# Substitutions in a minibinder against a Bryopsida DM2 domain-containing protein

Target sequence: MPVSSGAKAATKVGGALTRAIQVSPTLKKFLGVGECSRPESMKRIWDYIKDQKLQNPQNKREILCDEKLKPVLGGKDKVGFTEIAKLLSEHFPKAPKTPKTPVDTST

Starting minibinder: SDDDDVEISDEQAAVIGDEIFTVLAKGISIKKIPRKYLKQYIRYLRKVGMDDLAELYEEEAEE

Predicted complex (target, then binder):
């Protein structure tokens, strides 16, 4: 019996656009997925903002966070569109660089 | 000439989008981001259907 393959999720390791990264529990709750790339998460946030009409009608650059978006954006009531990336990035793991930096050797 | 108008691949656009996300995540002012990188991010945003956000970045860069 030929099996209808689930190959619709083809992995492109060599040509990957961006890697999905494990997200915080807060962002996971908002997105419904435990992994997301950073640009994709930005798109999901922006789509939510447009769908819920969270832009200030008098100032499109200002986002008025609702109760679902607020925890994702640092608990703030209002954020500028340029602040979203900074606040969203806190939901992605930071790899602490404990290895010594070889910046001041070799003369 | 014409290199900025040539099609960039989806892969290149996504890499640029991720790099600019990292820069924006540092809280650096849009005005301090090199203009060529910001233009590439704007093209990425339009390619993935975020035209409204792309317009906001265009306006911010022009100020």
């Amino acid at each position: 019996m030929p099996v209808s393959s689930g190959a619709k999720a083809a992995t492109k390791v060599g040509g990957a656009l961006t890697r999905a990264i494990q997200v915080s529990p807060t962002l996971k709750k908002f997105l419904g997925v435990g992994e997301c790339s950073r640009p994709e998460s930005m798109k999901r946030i922006w789509d939510y903002i447009k769908d819920q009409k969270l832009q200030n009608p008098q100032n499109k650059r200002e986002i008025l966070c609702d109760e679902k978006l607020k925890p994702v954006l640092g608990g703030k009531d209002k954020v500028g569109f340029t602040e979203i990336a900074k606040l969203l990035s806190e939901h992605f793991p930071k790899a602490p660089k404990t290895p010594k930096t070889p910046v001041d050797t070799s003369t | 000439s014409d290199d900025d108008d040539v099609e960039i691949s989806d892969e290149q656009a996504a890499v640029i989008g991720d790099e600019i996300f990292t820069v924006l995540a540092k809280g650096i002012s849009i005005k301090k981001i090199p203009r060529k990188y910001l233009k590439q991010y704007i093209r990425y945003l339009r390619k993935v259907g975020m035209d409204d956000l792309a317009e906001l970045y265009e306006e911010e860069a022009e100020e």

The structures and effects on binding described here come from prediction, so they are presumably reasonable guesses but are not measurements.

## Helix 1 and the loop before helix 3

The first mutant, F21H/A25L/G27L, ranks worse than the starting design. Binder Phe21 lies against target Arg38, Met42, Ala85, Leu88 and Ser89, whereas the smaller, more polar histidine keeps only Arg38 and Met42. Leu25 reaches Arg38, Ala85 and Ser89, but Leu27 finds no lasting partner, and binder Asp18 loses its salt bridge to Arg38. Poorer coverage of this largely nonpolar patch is a plausible cause.

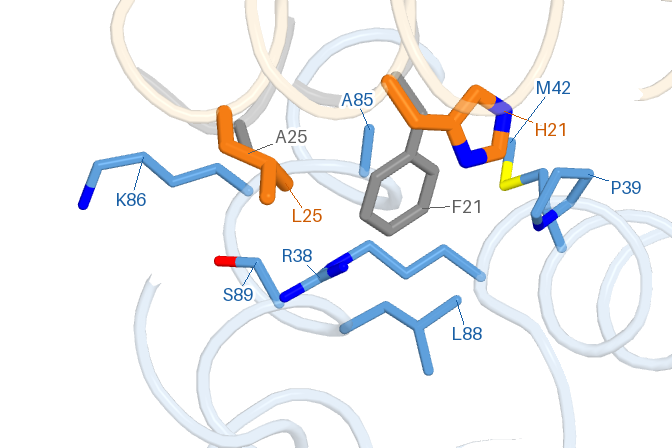
F21H and A25L near target Arg38, Met42, Ala85, Leu88 and Ser89, with old side chains in gray, new ones in orange and target residues in blue. Throughout, dashed lines are the polar contacts of just the one model drawn; the description keeps to bonds found in a majority of the models.

D18E/V48K/Y57F ranks about level with the starting design, which remains the current lead. Glu18 preserves the salt bridge to target Arg38 and the contact with Pro39, while Lys48 in helix 2 rests more fully against target Lys43. Phe57 meets target Phe81 as tyrosine does, suggesting that the hydroxyl is dispensable.

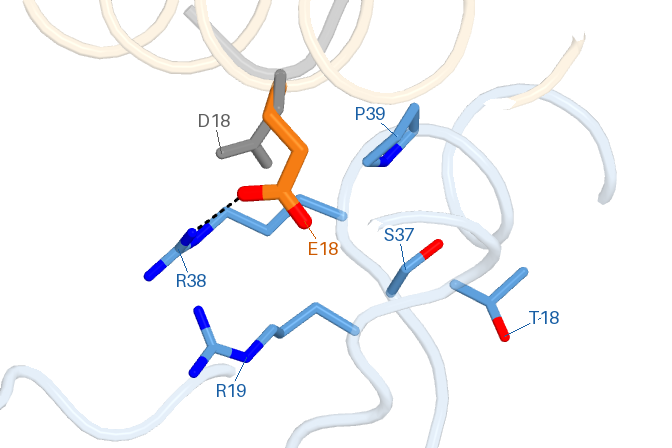
D18E beside target Arg38 and Pro39.

A14H/M50H/D52G ranks better and becomes the current lead. His14 in helix 1 reaches target Arg19 and Pro39. In the loop, His50 gives up methionine's contact with target Trp46, keeps Lys43 and adds a hydrogen bond to Asp47. Gly52 forfeits a salt bridge to target Lys50.

The binder also shifts: its Thr22 hydrogen-bonds to target Arg38, Ala25 settles against Ala85, and Leu45 meets Lys43, while helix 3 loses some contacts with target Lys60, Arg61 and Phe81. The new polar bond and altered seating may both help, but no single substitution can be credited.

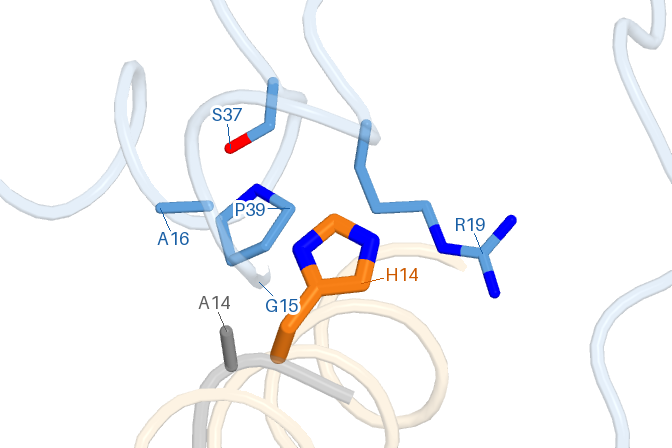
A14H near target Arg19 and Pro39, with the old binder superposed on the new pose.

## Helix 3 and the target surface around Trp46

Y37W/G52L/Y57A ranks far worse than the current lead. Position 37 stays clear of the target, Leu52 reaches target Trp46 and Gln55, and Ala57 only grazes Phe81. The binder moves, gaining contacts with target Lys50, Lys60 and Phe81 but losing those of its Ala25 with Ala85, Leu45 with Lys43 and Leu53 with Met42. Added bulk at 52 or the missing ring at 57 may disturb the seating.

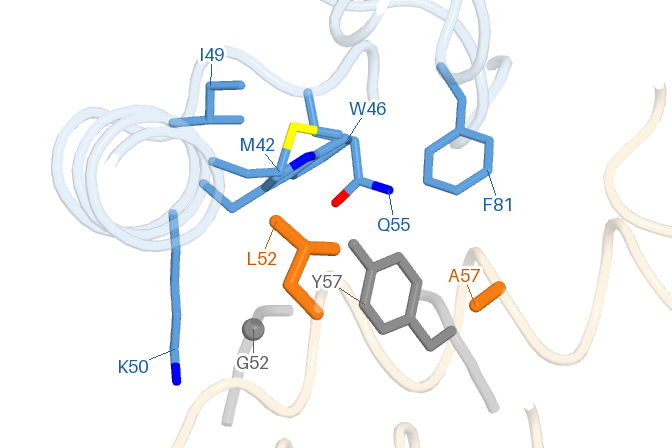
G52L and Y57A near target Trp46, Gln55 and Phe81.

With E19N/L53G/E59Q, the design ranks worse. Binder Leu53 sits against target Met42, Lys43 and Trp46, whereas glycine merely brushes Trp46 and is also a poor helix former. Gln59 cannot keep the salt bridge to target Lys60, and Asn19 loses touch with target Lys100. Any of these losses could contribute.

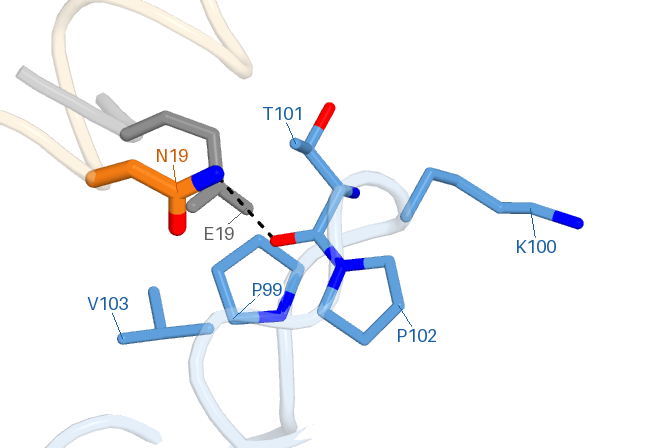
E19N near target Pro99, Lys100 and Thr101.

D18E/E55F/Y57K ranks far worse, and its placement on the target is too uncertain to assign contacts. Since Glu18 was tolerated earlier, the helix 3 substitutions are the likelier causes. Phe55 removes the charge that pairs with target Lys50 and Lys60, and Lys57 adds a positive charge near an already basic surface.

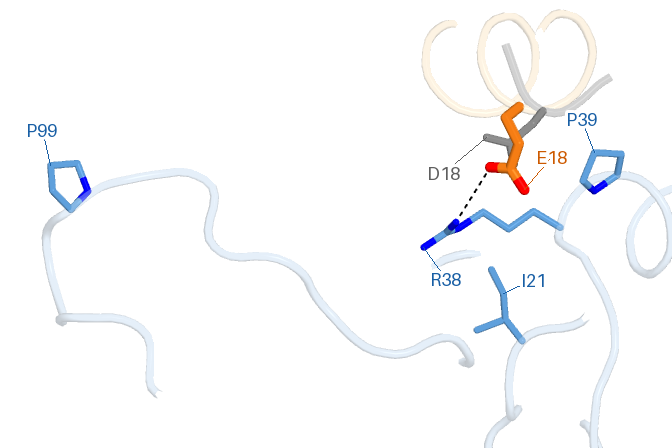
D18E with target Ile21, Arg38, Pro39 and Pro99.

## Binder positions 21 and 50

F21Q/Y37T/H50V ranks far worse. Gln21 leaves target Arg38, Leu88 and Ser89 for Ala85 and Lys86, hydrogen-bonding to the latter's backbone. Val50 touches target Lys43 and Trp46 but cannot bond to Asp47, and Thr37 stays off the interface. The binder shifts, losing the contacts of its Thr22, Ala25 and Leu45. New ones with target Pro39, Lys60 and Phe81 apparently do not compensate.

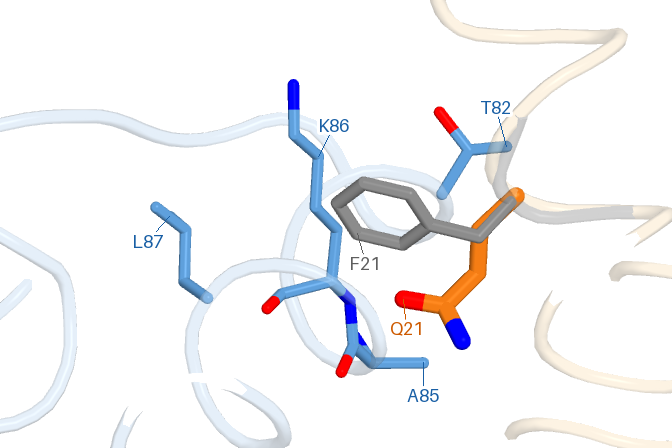
F21Q near target Ala85 and Lys86, with the old binder superposed on the new pose.

G17L/F21W/H50Y also ranks far worse, yielding no reliable model of the complex. All three substitutions add bulk: at a glycine that skims target Pro39, at the phenylalanine against Arg38, Leu88 and Ser89, and at the histidine bonded to Asp47. Crowding is possible, but there are no dependable contacts to confirm it.

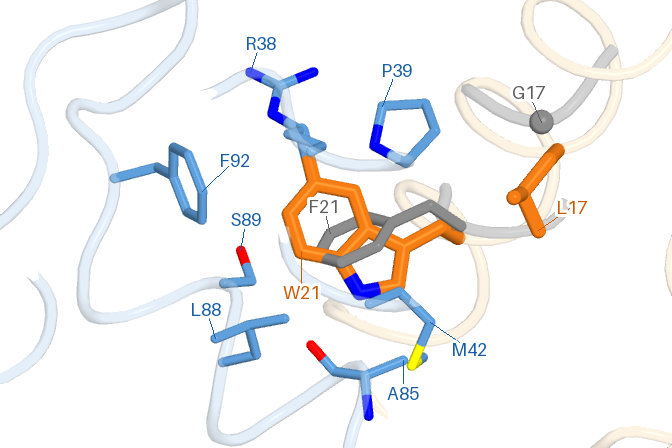
F21W and G17L near target Arg38, Pro39, Met42 and Leu88.

## The target's Arg61 and Phe81

L38V/L56M/E63Q ranks better and is carried forward as the current lead. Met56 retains leucine's contacts with target Trp46 and Phe81 and extends to Arg61, which the terminal Gln63 also lightly touches. Binder position 38 makes no lasting contact in either form. A longer, flexible nonpolar chain may fit well beside the two aromatic rings, although its effect is not isolated.

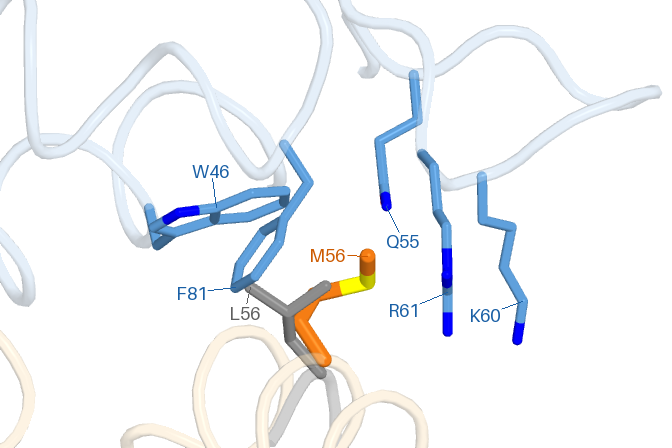
L56M among target Trp46, Arg61 and Phe81.

T22I/Y57H/E60S ranks worse. Ile22 still touches target Arg38 but cannot hydrogen-bond to it. His57 no longer holds against target Phe81, and Ser60 loses the salt bridge to Arg61 and most of its contact with Phe81. Binder Leu45, His50 and Glu59 also lose interactions with target Lys43, Asp47 and Lys60, respectively, suggesting a loosening that spreads beyond the substituted sites.

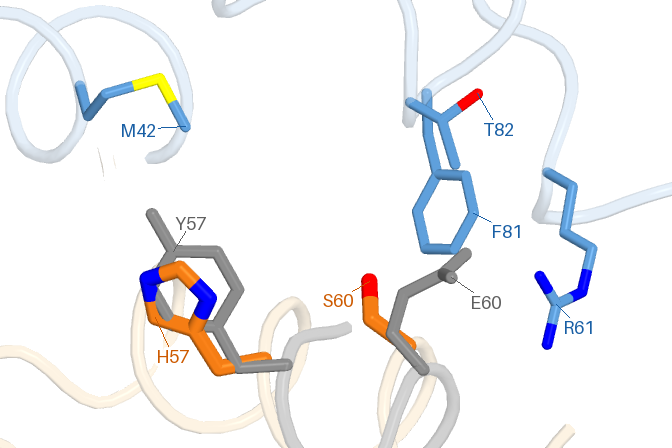
E60S and Y57H near target Arg61 and Phe81.

## Helix 1 and binder position 60

D18M/A25Q/I33V ranks better, and all three substitutions enter the current lead. Met18 trades the salt bridge to target Arg38 for nonpolar contact with that residue, while staying against Pro39. Gln25 keeps target Ala85 and reaches Ser89, and Val33 lies away from the interface. Binder Thr22 loses its hydrogen bond to Arg38, so broader surface contact may matter more here than polar pairing with the arginine.

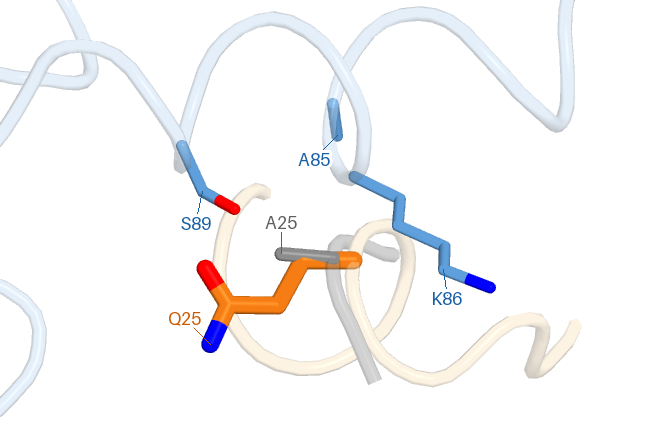
A25Q beside target Ala85, Lys86 and Ser89.

M18D/Q25A/E60D, which includes two reversions, ranks worse. The salt bridge from binder Asp18 and the hydrogen bond from Thr22 to target Arg38 both return. However, Ala25 falls short of target Ser89, and Asp60 keeps Phe81 but loses Arg61. Restoring the polar bonds is evidently not enough to offset the other changes.

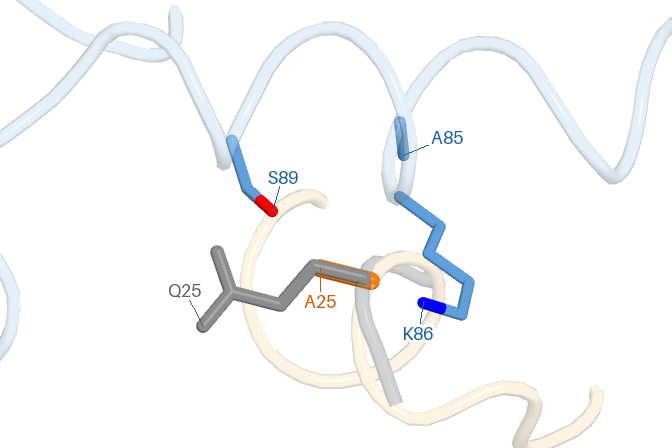
Q25A beside target Ala85 and Ser89, with the old binder superposed on the new pose.

V6E/Q25A/E60D likewise ranks worse, this time with Met18 in place. Glu6 has no steady partner, and Ala25 again misses target Ser89. Asp60 keeps the salt bridge to target Arg61 but lies less fully against it. The result fits a preference for longer side chains at 25 or 60, without distinguishing between them.

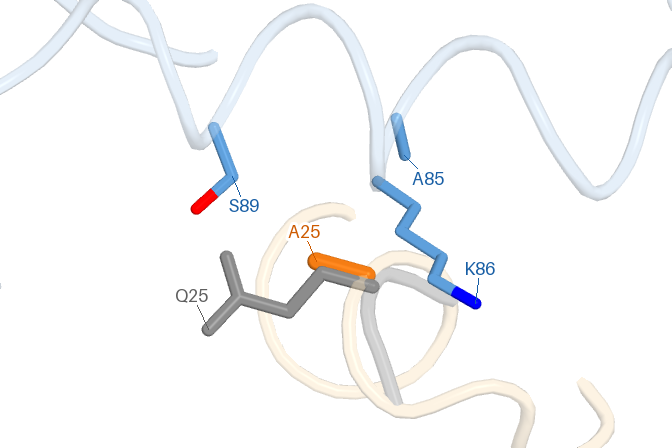
Q25A near target Ala85, Lys86 and Ser89.

D2P/V6E/E60D ranks far worse, and the binder cannot be placed with confidence. Binder positions 2 and 6 have no lasting target contact in the current lead, and the shortened acid at 60 has so far accompanied smaller setbacks. The contacts do not explain the size of this drop.

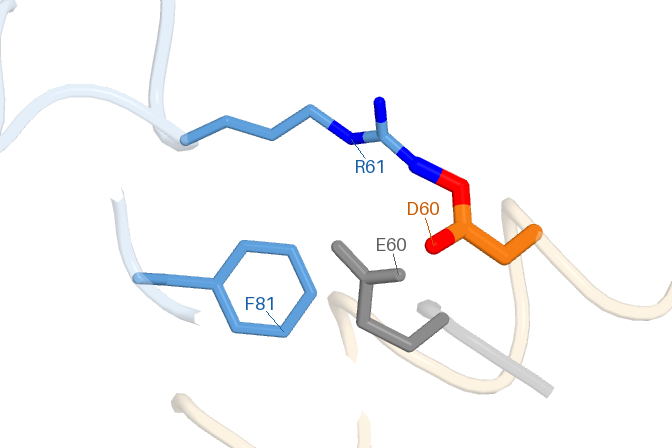
E60D with target Arg61 and Phe81.

For E19M/G52S/E60D, the ranking is worse. Met19 stays off the target, Ser52 meets target Lys50, and binder Glu55 loses its salt bridge to that lysine. Asp60 again pairs with target Arg61 through a reduced contact, while binder Met56 gains Lys60 and Arg61. Every mutant carrying E60D ranks lower, which points toward glutamate, though the substitution is never tested alone.

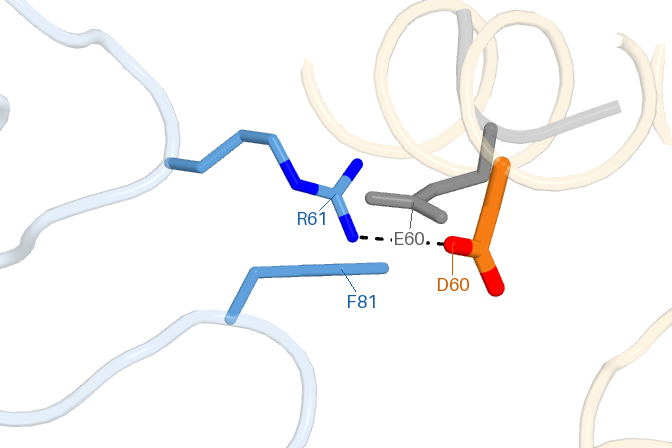
E60D beside target Arg61 and Phe81.

## The position 50 loop and its flanking contacts

H14A/Y44D/H50W ranks far worse, with no trustworthy binding arrangement. Ala14 removes the ring that rests on target Pro39, and Asp44 replaces a helix 2 tyrosine with no steady target contact. Tryptophan at 50 may be too large to reproduce histidine's fit against target Lys43 and Asp47.

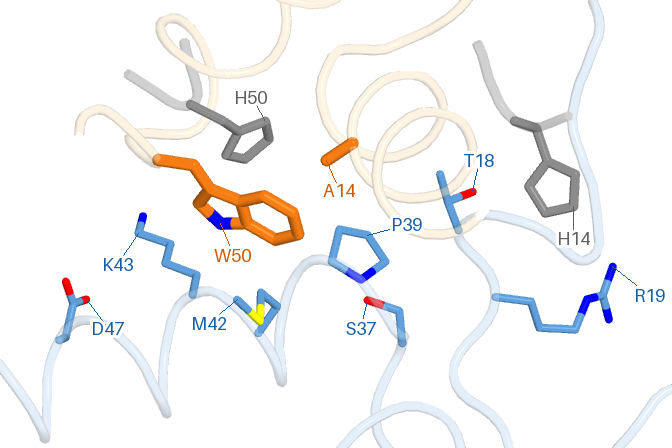
H50W and H14A near target Pro39, Lys43 and Asp47.

H50Q/L53I/E60G ranks far worse as well, leaving the pose unresolved. Glutamine can donate a hydrogen bond but lacks histidine's ring. Isoleucine changes the shape presented to target Met42, Lys43 and Trp46, and Gly60 removes the side chain that meets Arg61 and Phe81. Both helix 3 substitutions could also weaken the helix itself.

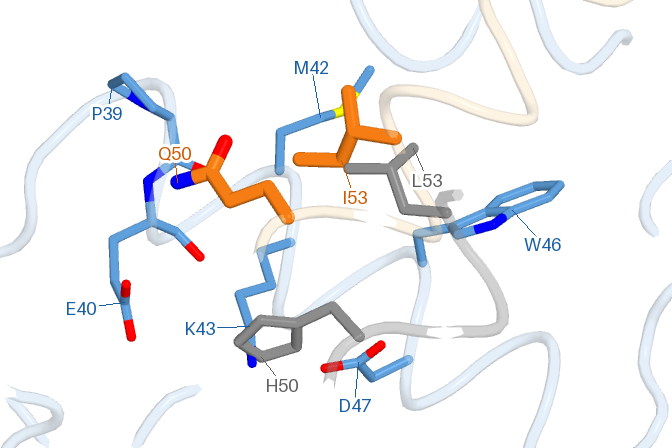
L53I and H50Q near target Met42, Lys43, Trp46 and Asp47.

F21L/L24E/H50F ranks far worse, again without a dependable complex. Leu21 offers less surface to the patch around target Met42 and Leu88. Glu24 puts a charge where leucine skirts target Phe81, Thr82 and Ala85, and Phe50 cannot hydrogen-bond to Asp47. Each is a plausible liability.

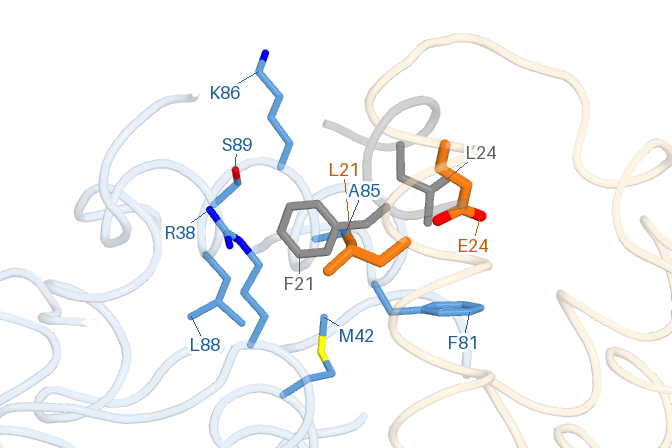
F21L and L24E near target Met42, Phe81, Ala85 and Leu88.

## The interface as a whole

The best design carries A14H/D18M/A25Q/I33V/L38V/M50H/D52G/L56M/E63Q. It ranks far better than the starting design, and its interface is predicted with confidence.

Final sequence: SDDDDVEISDEQAHVIGMEIFTVLQKGISIKKVPRKYVKQYIRYLRKVGHDGLAEMYEEEAEQ

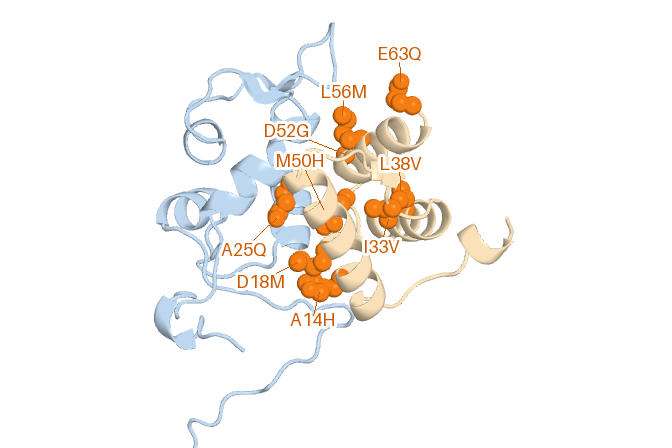
The final complex, with the target in pale blue, the binder in pale orange and side chains that differ from the start as orange spheres.

Along binder helix 1, the predictions favor phenylalanine at 21, covering target Arg38, Met42, Ala85, Leu88 and Ser89. Around it they favor side chains with some reach: His14 and Met18 against target Pro39, Met18 also along Arg38, and Gln25 toward Ser89. A salt bridge to Arg38 appears optional.

In the middle of the interface, they favor binder Leu45 against target Lys43, histidine at 50 bonded to target Asp47, and glycine at 52. Helix 3 does best with nonpolar Leu53 against target Met42 and Trp46, Met56 against Trp46 and Phe81, and tyrosine or possibly phenylalanine at 57 against Phe81. Binder glutamates at 55, 59 and 60 complement target Lys50, Lys60 and Arg61.

The predictions argue against replacing Phe21 or His50, stripping the side chain from 53, making 57 small or polar, and neutralizing the helix 3 glutamates or shortening Glu60. Because substitutions always come in groups, these preferences are inferences, best supported where several mutants agree, as at 21, 50 and 60.